A tryptophan in a loop, next to strands carrying both hydrophobic and charged side chains, was the landmark of this site on a DUF2283 domain-containing protein from Chloroflexota. The binder was an 88-residue minibinder that met the target with two helices. Every structure and outcome here was computed, and none was tested at the bench.

Target sequence: MNLKLERRVRTPGSEEIVLLDLDQHDAAGAPLSIGKLDVHYTDDGVFGTLLLWPDFAGQFSESTLRAFVEGYVINEITAPMGVSSDYNIECYRPDMDSYMLFNNMEDLEE

Starting binder: SYILEKIIDILFLILYVLPVIKFKLKKEKNKTKKKYENGDDGGNADELEKKMKILKKKIDIIKNIQDFVVDIIVEVYKLKKIVEALEN

Here is the predicted structure of the unmutated complex.
Amino acid sequence: MNLKLERRVRTPGSEEIVLLDLDQHDAAGAPLSIGKLDVHYTDDGVFGTLLLWPDFAGQFSESTLRAFVEGYVINEITAPMGVSSDYNIECYRPDMDSYMLFNNMEDLEE
Amino acid sequence: SYILEKIIDILFLILYVLPVIKFKLKKEKNKTKKKYENGDDGGNADELEKKMKILKKKIDIIKNIQDFVVDIIVEVYKLKKIVEALEN
């Protein structure tokens, strides 16, 4: 598994980002898209929604996904803001009924 | 499959603001909780408790909407993959 974030669309307040696995290829021979990340930049911080597509969500352990989000995704989406920014990333693995929240903005009760 | 990909993009636009709204509700709930815990309620502890319950309900509704839209996105994605297989 060799994961890369690739920016597809950028507007002043948002980005559409595709999650690729460079070790896998689709029918056209391009790197396989295994998920999508929508990002919304606000005065309150960076808000992301990460959705892993069904056939690939099971290839992640929870610890691997946590390490990827905390170590790579957060750095990539907060870098345009310059300094360590507040973030809120909601991560979905729908076929696994899995939801994970990554947040440093405040203690939020569930 | 181009049309289905655009439908997925539109569905993600529906999700666009929901995390922000949910965060603002959670922030207001936490502010209300701190007033209640600190006794800084001006004699209205019951109203603060009711407000926290209402905010919790609104947050839960938004989460349910997010879950519903995510499920729809996944179903459109599955259809897109079937169509792409038939096109090849």
């Amino acid at each position: 598994m060799n994961l890369k974030l690739e920016r597809r669309v950028r507007t002043p307040g948002s980005e559409e980002i595709v999650l690729l696995d460079l070790d896998q290829h689709d029918a056209a021979g391009a790197p396989l898209s295994i998920g999508k990340l929508d990002v919304h930049y606000t005065d309150d911080g960076v808000f992301g929604t990460l959705l892993l597509w069904p056939d690939f969500a099971g290839q992640f352990s929870e610890s691997t996904l946590r390490a990827f989000v905390e170590g790579y995704v957060i750095n990539e989406i907060t870098a345009p803001m310059g300094v360590s920014s507040d973030y809120n990333i909601e991560c979905y693995r729908p076929d696994m009924d899995s939801y994970m929240l990554f947040n440093n903005m405040e203690d939020l009760e569930e | 499959s181009y049309i289905l990909e655009k439908i997925i993009d539109i569905l993600f636009l529906i999700l666009y603001v929901l995390p922000v709204i949910k965060f603002k509700l959670k922030k207001e709930k936490n502010k209300t909780k701190k007033k209640y815990e600190n006794g800084d309620d001006g004699g209205n502890a019951d109203e603060l408790e009711k407000k926290m319950k209402i905010l919790k309900k609104k947050i839960d509704i938004i989460k349910n909407i997010q879950d519903f839209v995510v499920d729809i996105i996944v179903e459109v994605y599955k259809l897109k993959k079937i169509v792409e297989a038939l096109e090849n």

In the starting model, the binder's first helix laid Phe12, Tyr16, Pro19, Val20 and Phe23 along a stretch of the target that included Leu51, His40 and Phe47. Its second helix brought Val70, Ile73, Val74 and Tyr77 against the target's Tyr92, Pro94, Trp53 and Pro54, and both helices reached the target's Glu90. Each step mutated the binder and was compared with the incumbent, the best design up to that point.

Step 1, Lys22Arg, left the modelled interface about as good as before. Lysine in this first-helix position formed a salt bridge with the target's Glu90, and arginine did the same. The larger, flatter charged group brought no evident advantage, and the starting design remained the incumbent.

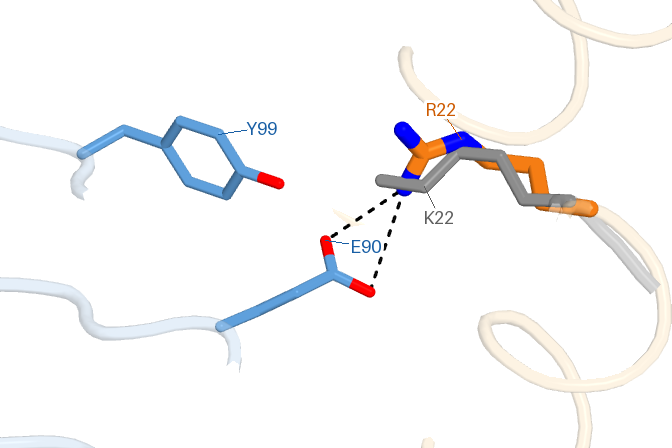
Lys22Arg beside the target's Glu90 and Tyr99, with the old side chain in gray, the new one in orange and target residues in blue. In every panel, a dashed line is a polar contact in that particular model; the discussion ignores those that don't recur across predictions.

Step 2 combined Lys56Gln/Ile73Val in the second helix, and the calculation had no real preference. Neither residue at position 56 held a steady contact with the target. Valine at 73, although a carbon shorter, still rested against the target's Leu51 and Trp53 as isoleucine had. The pair was not kept.

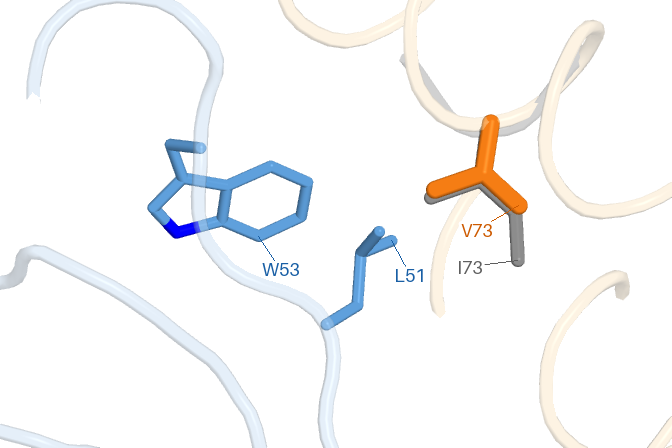
Ile73Val with the target's Leu51 and Trp53.

With Val20Ala in step 3, the modelled interface improved. Valine on the first helix had touched the target's His40 and Phe47, whereas alanine touched only Phe47. Meanwhile the binder's Val17 came against His40, and Tyr16 gained a backbone hydrogen bond to it. The smaller side chain may have let the helix settle more comfortably, and alanine also suits a helix better than the branched valine does. This design became the incumbent.

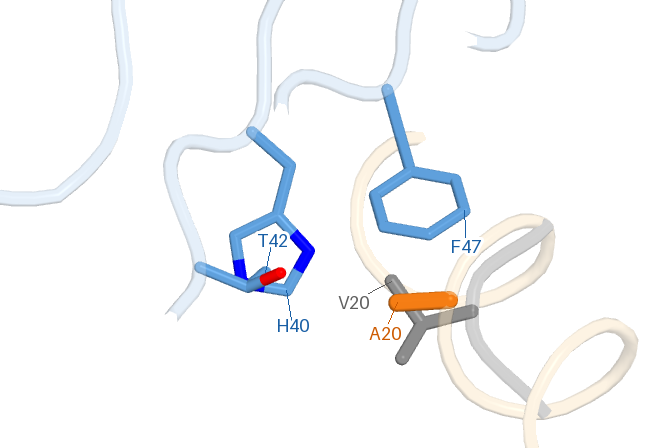
Val20Ala with the target's His40, Thr42 and Phe47.

Step 4, Tyr77Asn, was disfavored by the calculation. The second-helix tyrosine had lain across the target's Trp53, Pro54 and Asp55 and hydrogen-bonded to Asp55. Asparagine retained only the contact with Trp53. A new salt bridge from the binder's Lys81 to Asp55 and a hydrogen bond from Tyr16 to the target's Ser14 did not compensate. A short amide was probably a poor substitute for a broad ring against tryptophan and proline, and the tyrosine stayed.

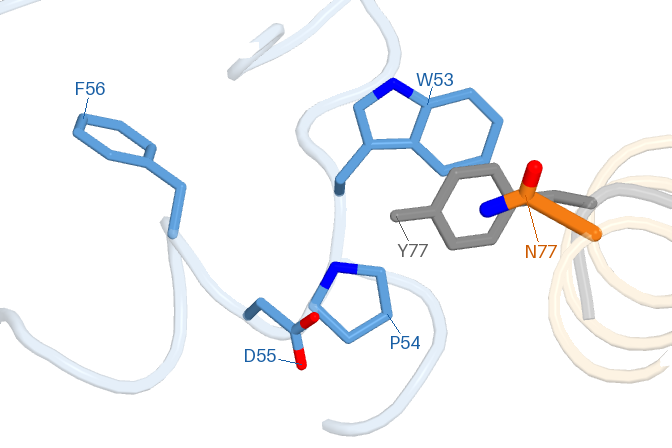
Tyr77Asn with the target's Trp53, Pro54, Asp55 and Phe56.

The Phe12Leu/Lys78Asn pair of step 5 underperformed in silico. Phenylalanine on the first helix had spanned the target's Lys36, Asp38, Leu51 and Trp53, but leucine missed the hydrophobic Leu51 and Trp53. On the second helix, asparagine gave up the lysine's salt bridge to the target's Asp95 and only grazed Pro54. The binder's Lys81 again paired with the target's Asp55. Either the reduced hydrophobic cover or the lost charge pair could have been responsible, and both mutations were dropped.

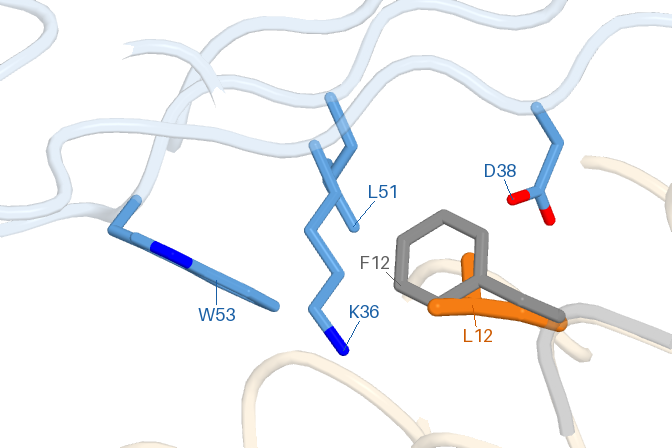
Phe12Leu with the target's Lys36, Asp38, Leu51 and Trp53.

Pro19Lys, in step 6, made little difference to the prediction. Proline in the first helix had touched only the target's Phe47. Lysine kept that contact, hydrogen-bonded to Thr49 and the backbone of Gly48, and formed a salt bridge with Glu90.

Nearby, the binder's Phe12 exchanged the target's Trp53 for Thr49, and Tyr16 gained Phe47 while losing Ser14 and its backbone hydrogen bond to His40. These shifts, or the cost of drawing a charge out of water, may have offset the new bonds. The incumbent was unchanged.

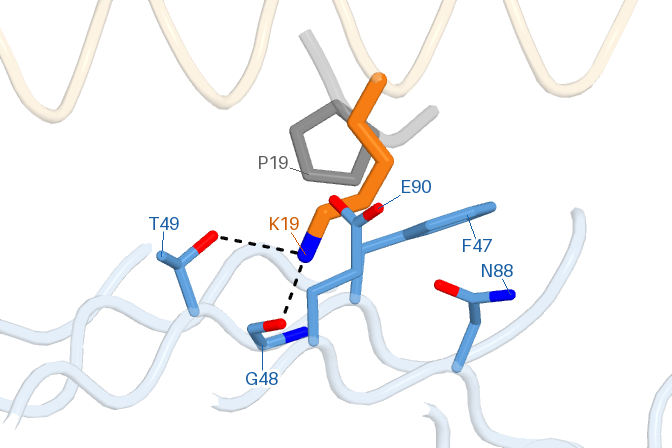
Pro19Lys with the target's Phe47, Gly48, Thr49, Asn88 and Glu90.

In step 7, Val17Ile was neither favored nor disfavored. Both side chains reached from the first helix to the target's His40, and the added carbon found no new partner. Valine was retained.

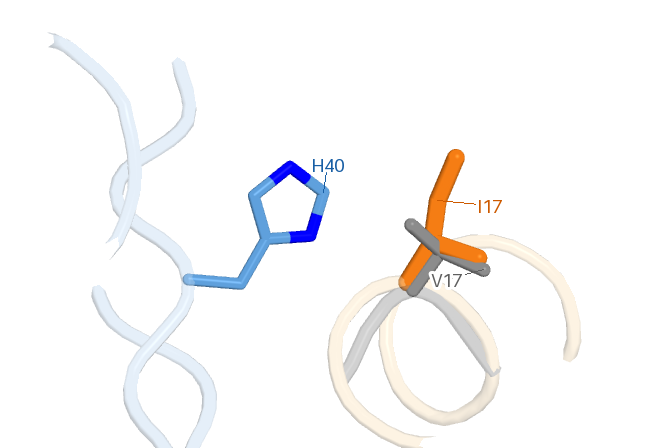
Val17Ile with the target's His40.

Step 8 introduced Lys63Arg, which performed about as well as the incumbent in silico. The second-helix lysine had leaned on the target's Tyr99, while arginine made no lasting contact. That suggested the contact with Tyr99 contributed little, and the mutation was not carried forward.

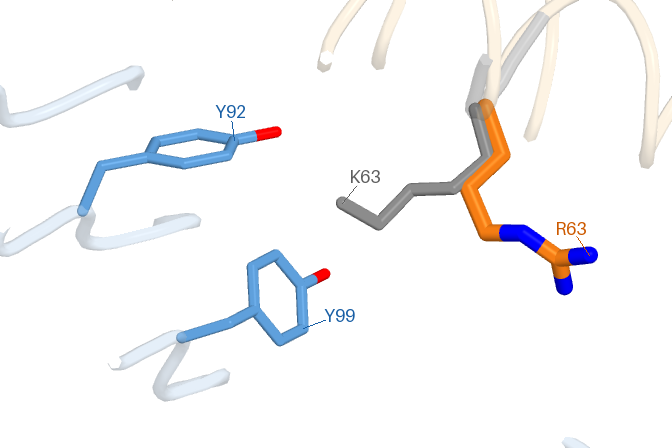
Lys63Arg with the target's Tyr92 and Tyr99.

Lys22Tyr, in step 9, was predicted to destabilize the complex severely. The salt bridge to the target's Glu90 disappeared, and the ring merely brushed Asn88 and Leu101. Contacts also changed along the first helix. The binder's Phe23 gained the target's Asn88, and Lys27 bonded to Asp86 and the backbone of Asp44. In the other direction, Tyr16 lost Ser14 and its backbone hydrogen bond to His40, and Val17 left His40.

This pattern suggested that the bulky ring had shifted the helix, so the missing charge need not have been the cause. The mutation was discarded.

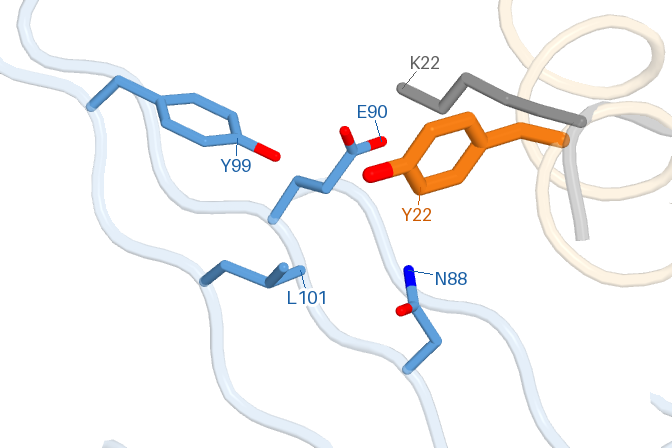
Lys22Tyr with the target's Asn88, Glu90, Tyr99 and Leu101.

At step 10, the modelled interface deteriorated sharply with Gln66Lys. Glutamine on the second helix had hydrogen-bonded to the target's Glu90. Lysine formed a salt bridge with it and lay against Tyr92, while the binder's Lys63 lost the target's Tyr99. These contacts did not explain so large a decline. Possibly a neutral amide fitted this spot better than a longer, charged side chain, especially with the binder's Lys22 already paired to Glu90. Glutamine stayed.

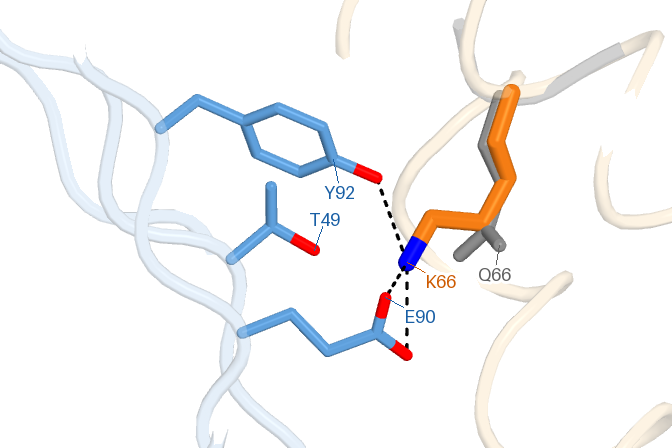
Gln66Lys with the target's Thr49, Glu90 and Tyr92.

Step 11 placed Gln66Val at the same position and was disfavored, though less heavily. Valine touched the target's Tyr92 but could not hydrogen-bond to Glu90. The first helix also lost contacts: Phe12 with the target's Trp53, Phe23 with Asp44, and the backbone bond of Tyr16 with His40. Taken with the lysine result, this suggested that the position suited an uncharged hydrogen-bond donor. The incumbent still carried Val20Ala alone.

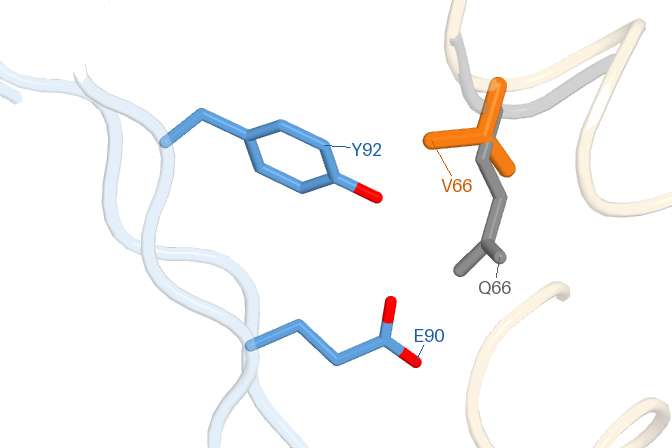
Gln66Val with the target's Glu90 and Tyr92.

In step 12, Pro19Gln/Val74Ala outperformed the incumbent in silico. Glutamine kept the proline's contact with the target's Phe47, reached Glu90, and hydrogen-bonded to the backbone at Gly48 and to Asn88. On the second helix, alanine kept the target's Pro94 but let go of Pro54, and the binder's Val70 gained Leu51. Phe12 and Tyr16 rearranged as they had with Pro19Lys, gaining the target's Thr49 and Phe47 and giving up Trp53, Ser14 and the backbone bond to His40.

An amide can satisfy polar groups on a strand without bringing a charge into the interface, and a smaller residue at 74 may have eased the seating of the second helix. Removing a helical proline had not been enough in step 6. Neither mutation was tried alone, so the gain belonged to the pair, and both joined Val20Ala in the new incumbent.

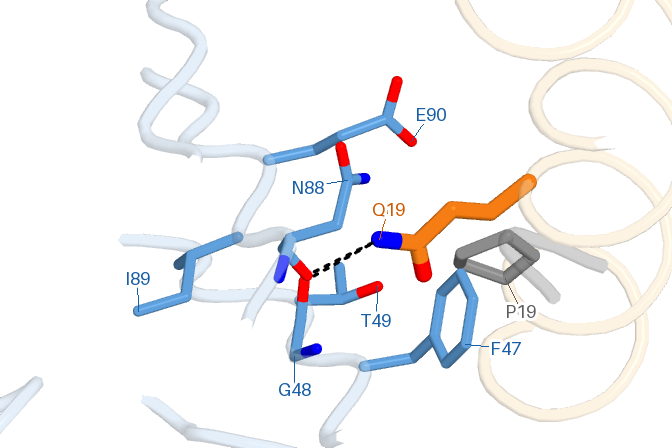
Pro19Gln with the target's Phe47, Gly48, Thr49, Asn88, Ile89 and Glu90.

Tyr77Phe, in step 13, left the prediction essentially level. Phenylalanine still covered the target's Trp53 and Pro54 but lost the contact and hydrogen bond with Asp55. An unfavorable approach between the binder's Glu75 and the target's Asp95 also vanished. Set beside the asparagine result, this implied that the ring mattered more than its hydroxyl. The incumbent kept its tyrosine.

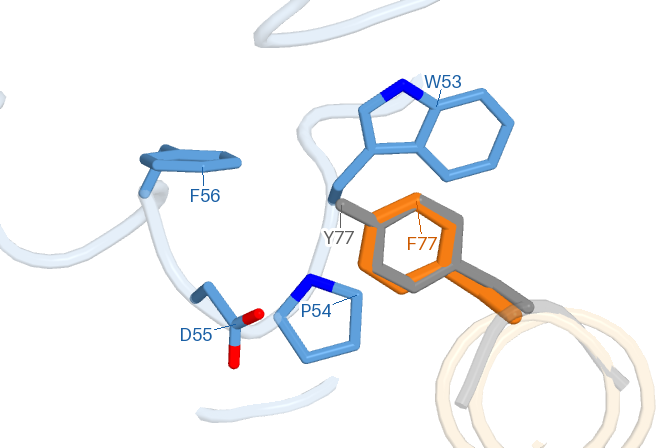
Tyr77Phe with the target's Trp53, Pro54, Asp55 and Phe56.

The calculation was indifferent to the charge reversal of step 14, Lys34Glu. Lysine, far along the first helix, had formed a salt bridge with the target's Glu106, and glutamate had no stable partner. A charge pair at the rim, where water competes for both groups, was probably worth little. The mutation was not adopted.

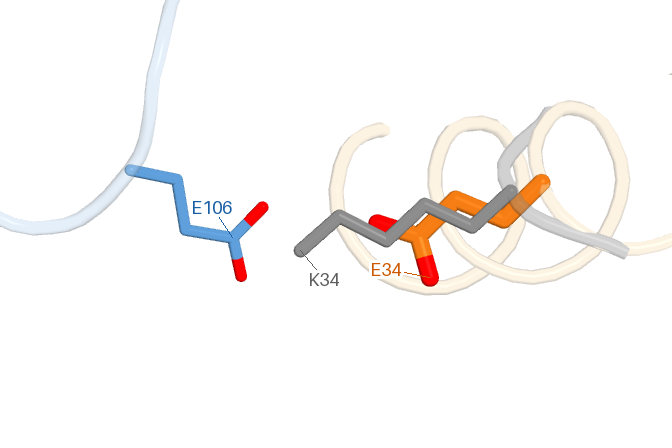
Lys34Glu with the target's Glu106.

Step 15, Lys22Val, had no clear effect on the modelled interface. Valine made no steady contact with the target, but the binder's Lys63 took up a salt bridge with Glu90 and hydrogen-bonded to Tyr99. Position 22 therefore did not need a positive charge in this background, perhaps because another lysine could stand in. This was consistent with the ring having been the trouble in step 9, although that step used an earlier incumbent. Lysine was retained.

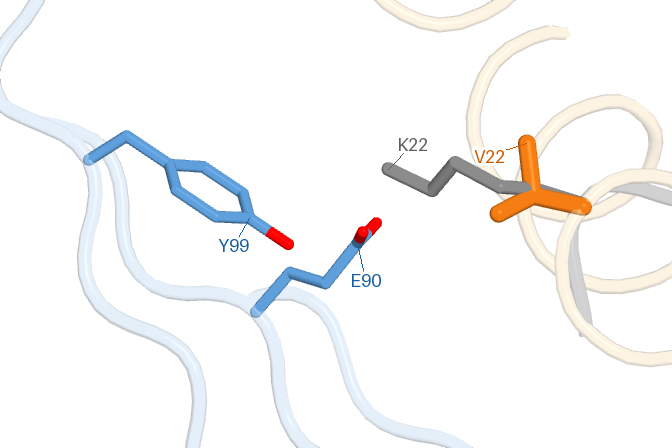
Lys22Val with the target's Glu90 and Tyr99.

With Lys29Tyr in step 16, the predicted complex was neither stabilized nor destabilized. Neither side chain at this first-helix position engaged the target consistently, so the ring added nothing evident and was not kept.

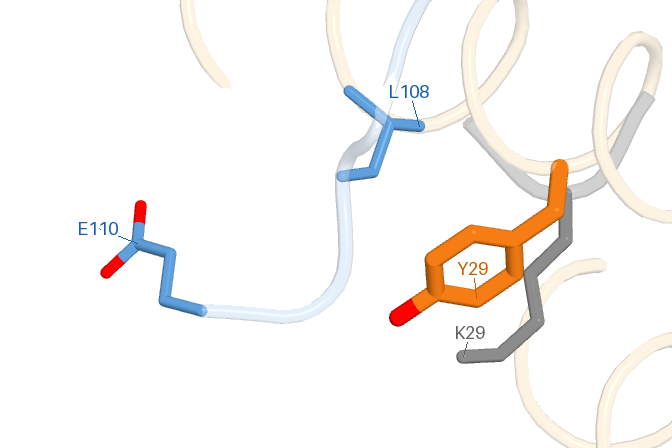
Lys29Tyr with the target's Leu108 and Glu110.

The best design overall was that of step 12, Pro19Gln/Val20Ala/Val74Ala. It far outperformed the starting binder in silico, and its interface was predicted with confidence.

Final binder: SYILEKIIDILFLILYVLQAIKFKLKKEKNKTKKKYENGDDGGNADELEKKMKILKKKIDIIKNIQDFVVDIIAEVYKLKKIVEALEN

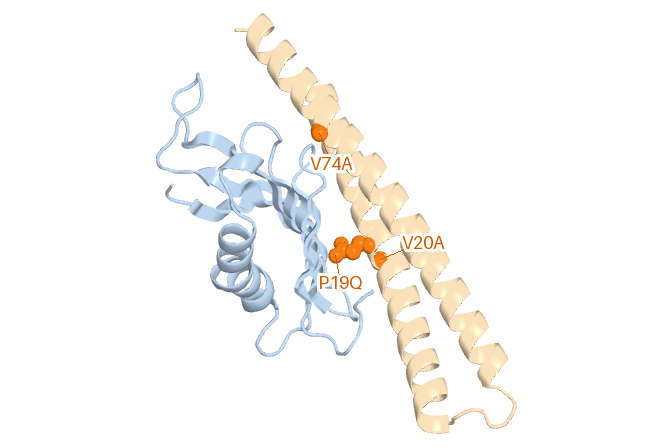
The whole final complex, with the target in pale blue, the binder in pale orange and the side chains that differ from the start as orange spheres.

For this target, the predictions favored an aromatic ring at binder position 77, tyrosine or phenylalanine, over the target's Trp53 and Pro54. They favored a small residue at 20 beside the target's Phe47, and glutamine at 66 to hydrogen-bond with Glu90. Glutamine at 19 and alanine at 74 were favored as a pair. The binder's Phe12 against the target's Leu51 and Lys78 opposite Asp95 were best kept, though they were only changed together. Tyr16, Phe23 and Val70 of the binder also carried the modelled interface but were never varied.

The calculations argued against a short polar residue at binder position 77, lysine or valine at 66, and tyrosine at 22. The salt bridges from positions 22 and 34 could each be given up at little predicted cost, and new ones from 19 or 66 brought no gain. Around the target's Glu90, well-placed neutral amides fared better than added positive charge.